# Sequence variants of a minibinder designed against SigZ

The target was the bacterial RNA polymerase sigma factor SigZ.

Target sequence: MQTIENIWKEYHLKLTHFVNKRVNDASLSEDIVQEIMIKVNAKLDTLESSKKIQGWIYQIARNTIIDYYRAKKTYEELPENITSLEVDETKQARQEISSCLGVLIDNLPSDYREAITLSEIENFTQKEVALKQSISLSGAKSRIQRGRGLLKNMLMECCTFEMDHKDRFINYQSKSDCDCLKK

Starting binder sequence: MSEKVIEVKIFEVEIDLKGLDEEERKREIRKKAREAFEKNGIPFPKDIAEILLLYFLFGDFNPSSKGFVSIERIDEDRIRLRIEYEYEREV

In silico complex, binder last:
Amino acid sequence: MQTIENIWKEYHLKLTHFVNKRVNDASLSEDIVQEIMIKVNAKLDTLESSKKIQGWIYQIARNTIIDYYRAKKTYEELPENITSLEVDETKQARQEISSCLGVLIDNLPSDYREAITLSEIENFTQKEVALKQSISLSGAKSRIQRGRGLLKNMLMECCTFEMDHKDRFINYQSKSDCDCLKK
Amino acid sequence: MSEKVIEVKIFEVEIDLKGLDEEERKREIRKKAREAFEKNGIPFPKDIAEILLLYFLFGDFNPSSKGFVSIERIDEDRIRLRIEYEYEREV
Repeated sequence: MQTIENIWKEYHLKLTHFVNKRVNDASLSEDIVQEIMIKVNAKLDTLESSKKIQGWIYQIARNTIIDYYRAKKTYEELPENITSLEVDETKQARQEISSCLGVLIDNLPSDYREAITLSEIENFTQKEVALKQSISLSGAKSRIQRGRGLLKNMLMECCTFEMDHKDRFINYQSKSDCDCLKK
Repeated sequence: MSEKVIEVKIFEVEIDLKGLDEEERKREIRKKAREAFEKNGIPFPKDIAEILLLYFLFGDFNPSSKGFVSIERIDEDRIRLRIEYEYEREV
């Protein structure tokens, strides 16, 4: 649902963060966020797809910040980070998949779950994992690789991943049976 | 309802991977990320570890990654790890 109330509820804090990071003034940030929301409301009827709403909002936010600096005429240069604004859409998708990955790790068979947690989350060496699990070093290496494979397969059964030509994570599309994204 | 403030920390670390195999590279990246959070008095978040694992599962050693966790190649042996971390703090 694309109402201004729902957009404000979801994006107000995110936009305040985004703007404050770029203007570094809390009072000014709130003024700019209000201007962004006015522009979003005025243009909401032009949005063709709800799946593009986040990128569209941040485009408006970026342009509003730029317009603010231009109107003041006291800045000779725009802050360098204004031009790097596509990150927030990718950031949200990445956070959603990372949270799902945590759930999938918890669903691994116990020996794989422990090996992956120790190595990938807690940064133990494979030798330390071998000692903790009372197995050979080669056994620990094999178990970690199999655990990674299980996780990758679980993610691929849950989602399709989009990568750009520079192998950057762009987004995902949930398949119908991705239970960890349901919460 | 308690009042909450969003704070953002930006960490940028250059990491020398010279002589490290693929597993040692992953471990060194995780180690440097943990050290950066500890130096700033922030306990290392599990979700950052999970994001790094996501990168490693899909071969995201590519230095062109962008996002709040990104890995950029500086040269043949060095990378730049950049983390933007948002957390809520009660006031």

All structures and binding outcomes described here were computed, and none was measured.

Variant 1. The starting binder received two edits, R to H at position 27 and D to E at position 47, and computed binding went up. H27, in the first helix, kept the arginine's backbone-mediated hydrogen bonds with target N123 and its contact with T125, while adding packing and further hydrogen bonding to N123. Either acid at position 47 only grazed target S98. The binder shifted, and its L57 backbone gained a hydrogen bond to target K152. The closer fit around N123 may have helped, although neither edit was tested alone. This variant became the working design.

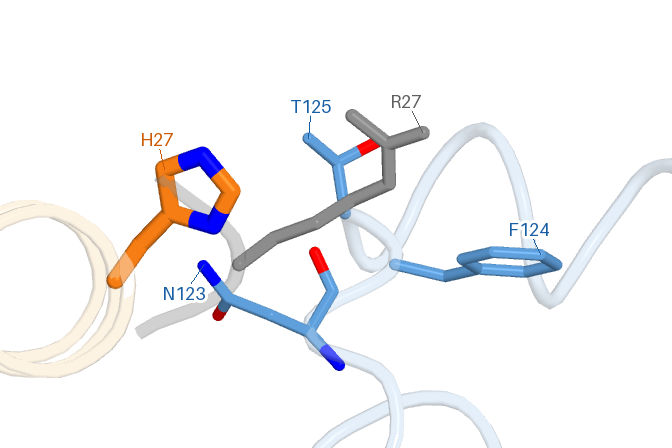
R to H at position 27 beside target N123, F124 and T125, with the old side chain gray, the new one orange and target residues blue. Only one of the repeated predictions is pictured each time, with dashes for its possible hydrogen bonds; the description keeps to bonds found in a majority of the models.

Variant 2. Changing E to L at position 47 and R to D at position 80 left computed binding about level with the working design. L47, in the second helix, only brushed target Q95, S98 and S99, and so probably buried little of its nonpolar surface. Position 80, in the third strand, had no lasting target contact in either form. Neither edit was kept.

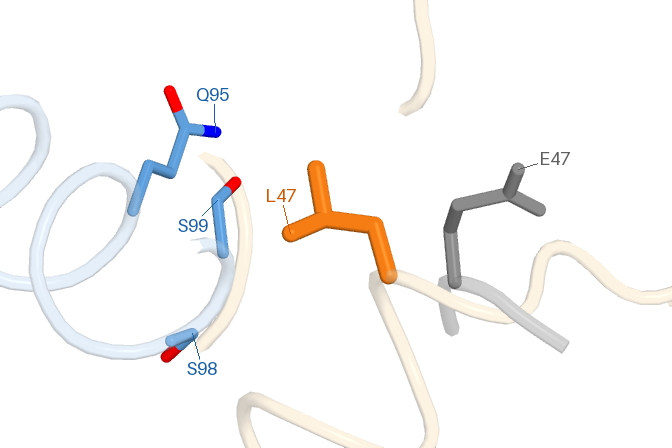
E to L at position 47, with target Q95, S98 and S99.

Variant 3. With R to F at position 30 and L to Y at position 53, the binder was predicted to bind far worse. R30 had formed a salt bridge with target E120 and hydrogen bonds with N123 and the S119 backbone, while binder L53 had rested against target L101 and E120. No reliable pose was obtained for the variant. Lost polar bonds or crowding by the aromatic rings could have been responsible, and both edits were discarded.

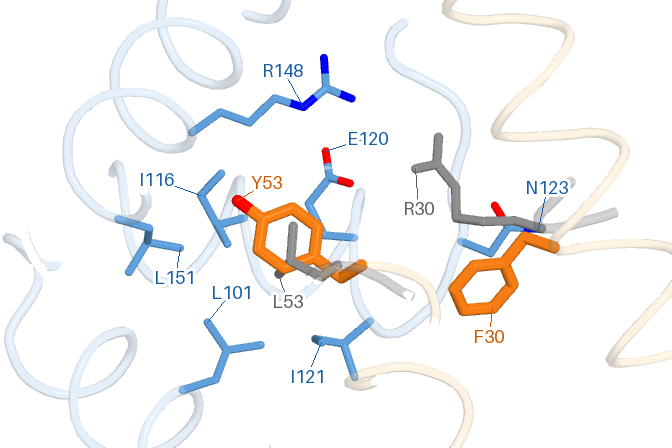
R to F at position 30 and L to Y at position 53, among target residues including L101, E120 and N123.

Variant 4. The edits E to R at position 50 and F to K at position 58 made little difference to computed binding. In the second helix, R50 settled against target G102, which the glutamate had only skimmed. F58 had lain against target K152, L155, M156 and F161, whereas K58 met F161 and M163, perhaps using its hydrocarbon stem as a partial substitute for the ring. The hydrogen bond from binder L57 to target K152 was lost. The working design was retained.

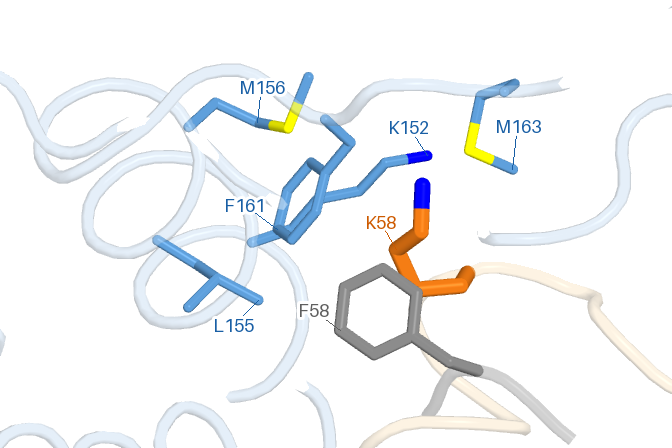
F to K at position 58, with target K152, L155, M156, F161 and M163.

Variant 5. A binder carrying E to D at position 7 and R to N at position 30 was predicted to bind about as well as the working design. D7 lost only faint contacts with target E80 and N81. N30 still touched target N123 but gave up the arginine's hydrogen bonds and salt bridge. In the shifted pose, binder K26 took over the bonds to target E120 and the S119 backbone, suggesting that a neighboring positive charge could compensate. The edits were not adopted.

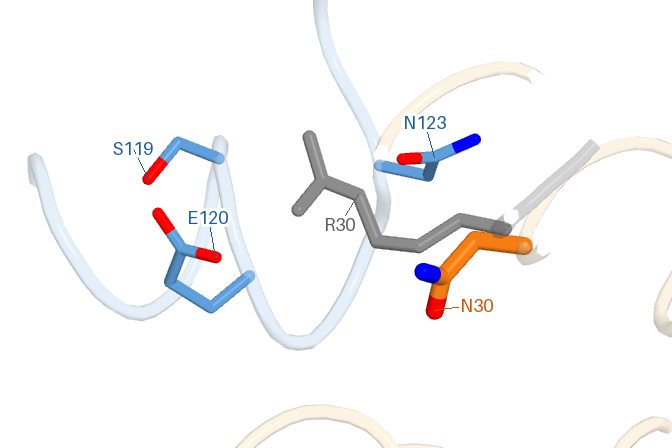
R to N at position 30, with target S119, E120 and N123.

Variant 6. Computed binding held steady after E to D at position 23 and R to Q at position 82. The shorter acid in the first helix preserved the salt bridge with target R148 and added a hydrogen bond to Q126. Position 82 had no stable target contact before or after. Binder E84 also gained a salt bridge with target R22, but these polar additions brought no clear predicted benefit, and the variant was set aside.

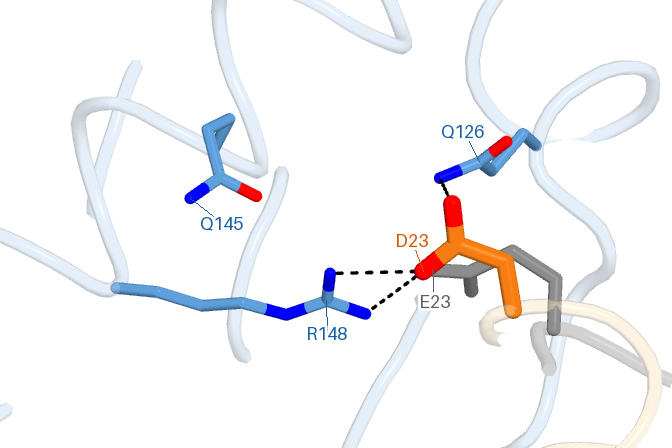
E to D at position 23, with target Q126, Q145 and R148.

Variant 7. Editing D to L at position 60 and N to R at position 62 produced no clear change in computed binding. In the third helix, L60 exchanged glancing contacts with target D167, R168 and F169 for nonpolar packing against M163. R62 lost the asparagine's contact with target R168, possibly through charge repulsion. The gain and loss may have offset each other, and neither edit was carried forward.

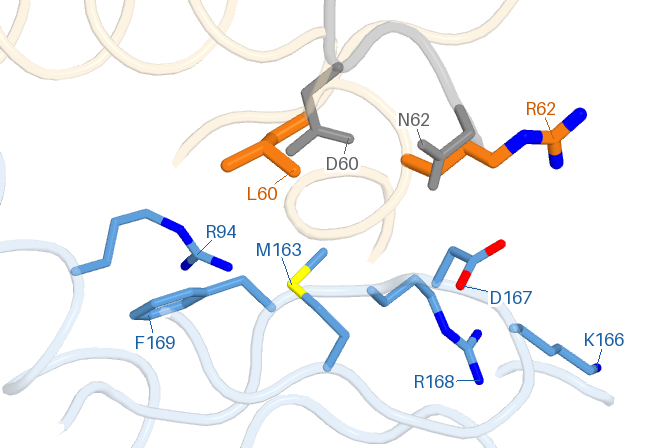
D to L at position 60 and N to R at position 62, near target residues including M163, D167, R168 and F169.

Variant 8. The combination of E to K at position 7 and G to S at position 67 was predicted to bind much like the working design. Position 7, in the first strand, went from grazing target E80 and N81 to having no persistent contact, so its charge probably mattered little. The loop residue S67 packed and hydrogen-bonded with target R94, which the glycine had scarcely reached, yet gave no evident advantage. Both edits were dropped.

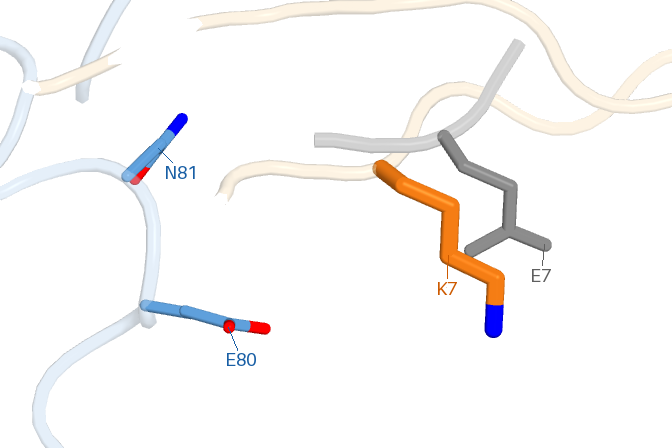
E to K at position 7, with target E80 and N81.

Variant 9. After A to S at position 49 and S to Q at position 65, computed binding stayed about the same. S49 remained against target I121 and added a hydrogen bond to its backbone. In the binder's loop, Q65 leaned on target Q95, whereas the serine had lightly touched R94 and R168. The new hydrogen bond may only have repaid the cost of taking a hydroxyl out of water. The working design was unchanged.

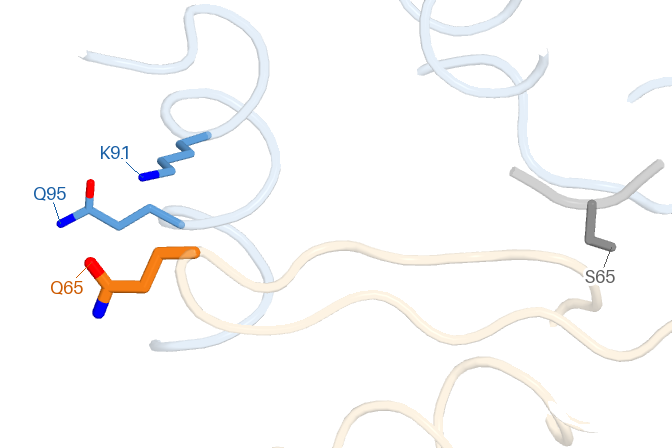
S to Q at position 65 near target K91 and Q95, with the old binder laid onto the new pose.

Variant 10. The edits L to V at position 57 and S to L at position 64 had no appreciable effect on computed binding. V57 stayed against target R148 and replaced a backbone hydrogen bond to K152 with packing, suggesting that a smaller nonpolar residue could serve here. L64 lost the serine's contact with target R168. The shifted pose paired binder D21 with target K141 but brought binder E23 near the like-charged target E120. The variant was not kept.

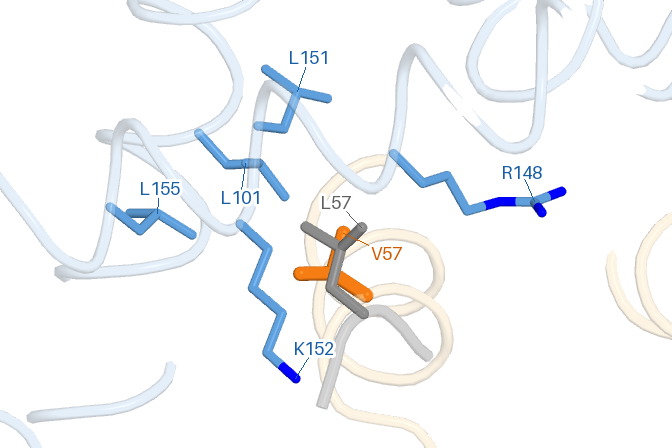
L to V at position 57, with target L101, R148, L151, K152 and L155.

Variant 11. With Y to W at position 55 and F to L at position 58, the binder was predicted to bind neither better nor worse. W55 just reached target R94, where the tyrosine had held no steady contact. L58 retained target F161 but lost K152, L155 and M156. As in variant 4, the full reach of F58 appeared dispensable while contact with target F161 persisted. Neither edit was retained.

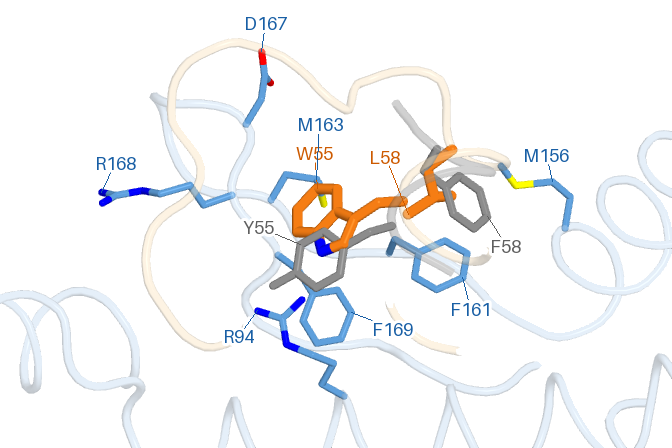
F to L at position 58 and Y to W at position 55, among target residues including R94, M156 and F161.

Variant 12. Changing D to L at position 60 and P to F at position 63 raised computed binding. The proline in the third helix had made no lasting target contact, but F63 nestled against target F161, M163 and F169, and its backbone hydrogen-bonded to R94. Binder E50 also gained packing against target G102. L60 had no steady contact and had appeared in the neutral variant 7, so covering the hydrophobic patch with F63 was the likelier explanation, though it was not isolated. Both edits entered the working design.

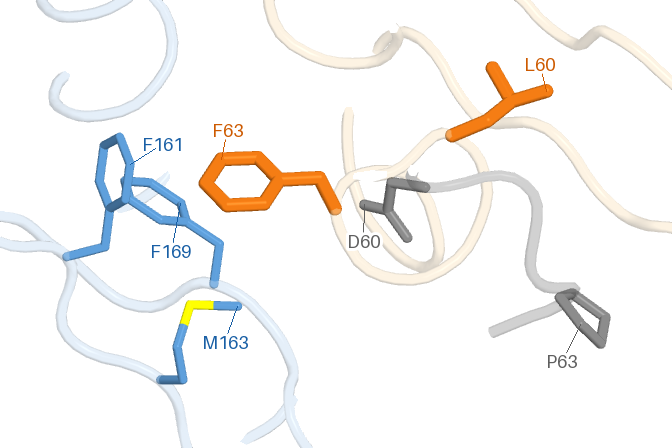
P to F at position 63 and D to L at position 60 near target F161, M163 and F169, with the old binder laid onto the new pose.

Variant 13. Computed binding went down with S to F at position 65 and R to K at position 82. F65 pressed against target R94 and R168, where the serine had only skimmed R168, and K82 no longer placed a positive charge near target R22. Neither change looked harmful locally. However, the binder moved and F63 lost target F161, so the added loop contacts may have come at the expense of better hydrophobic packing. The edits were rejected.

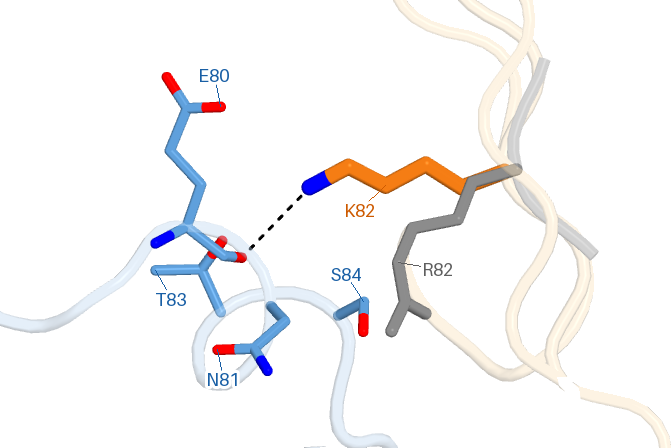
R to K at position 82 near target E80, N81, T83 and S84, with the old binder laid onto the new pose.

Variant 14. A binder with L to A at position 54 and E to D at position 86 was predicted to bind worse. L54 had packed against target I97, whereas alanine barely reached L101. In the third strand, D86 lost the glutamate's salt bridges with target R62 and K91. Binder F63 again separated from target F161. Either shortened side chain could have contributed, and the working design was left as it was.

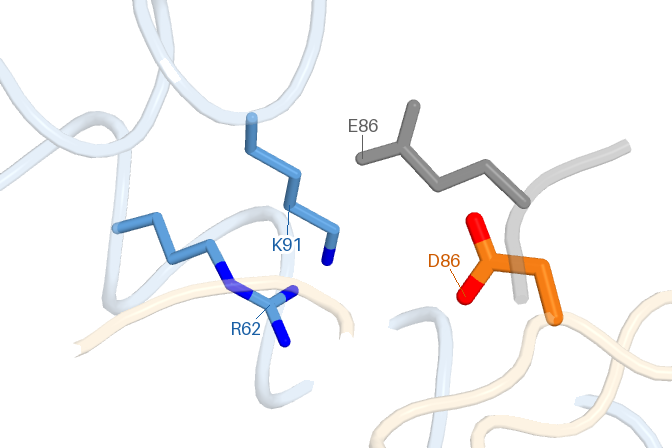
E to D at position 86, with target R62 and K91.

Variant 15. Following H to P at position 27 and R to F at position 89, computed binding went down sharply. P27 lost the histidine's hydrogen bonds with target N123 and hardly touched it, while position 89 had no stable target contact in either form. The bond from binder L57 to target K152 also disappeared. Proline lacks a backbone amide hydrogen and may have distorted the first helix, although an effect of F89 could not be excluded. Both edits were discarded.

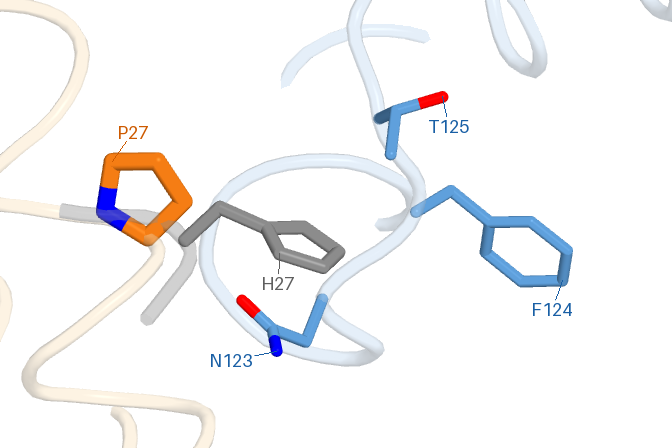
H to P at position 27, with target N123, F124 and T125.

Variant 16. The edits I to K at position 6 and E to D at position 23 gave a binder predicted to bind better. Neither residue at position 6, in the first strand, engaged the target steadily, and D23 reproduced the glutamate's interactions with target Q126 and R148. These local contacts did not explain the gain, and D23 had also been part of the neutral variant 6. New hydrogen bonds elsewhere, from binder E47 to target Q95 and binder Y55 to target R94, may have contributed. Both edits were kept.

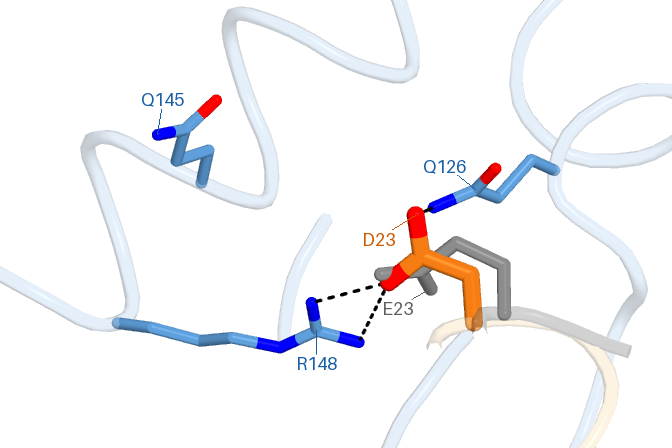
E to D at position 23, shown beside target Q126, Q145 and R148.

Variant 16 was the best design overall and was predicted to bind far better than the starting binder, from which it differed by K6, D23, H27, E47, L60 and F63. Its interface was modelled with confidence.

Final binder sequence: MSEKVKEVKIFEVEIDLKGLDEDERKHEIRKKAREAFEKNGIPFPKEIAEILLLYFLFGLFNFSSKGFVSIERIDEDRIRLRIEYEYEREV

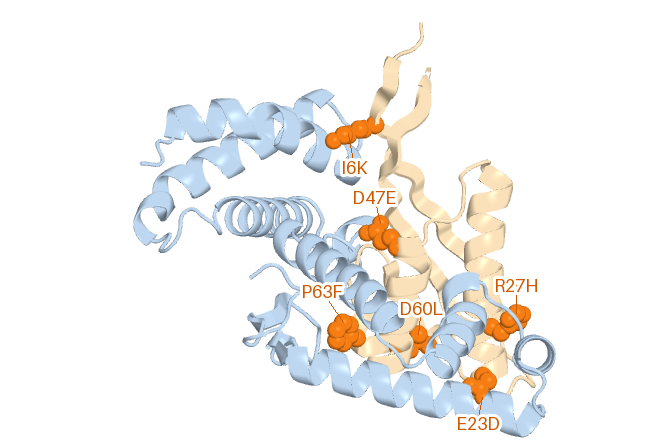
The final complex, with the target pale blue, the binder pale orange and side chains that differ from the start as orange spheres.

Taken together, the predictions favored a polar face on the binder's first helix. This comprised an acid at position 23 for target Q126 and R148, histidine at position 27 for target N123, and a positive side chain near target E120, supplied by R30 or apparently by K26. The second helix provided nonpolar packing, with L53, L54 and L57 against target I97 and L101. Position 58 tolerated F, L or K, each of which reached target F161. The best-ranked designs also placed an aromatic residue at position 63 against target F161 and F169.

The predictions argued against proline at position 27, aromatic residues at positions 30 and 53 together, shortening positions 54 and 86 together, and edits that drew binder F63 away from target F161, although each caution rested on paired edits. Extra hydrogen bonds or salt bridges often left computed binding unchanged, so the predictions gave more support to preserving the fit around target N123 while covering the hydrophobic patch around target F161.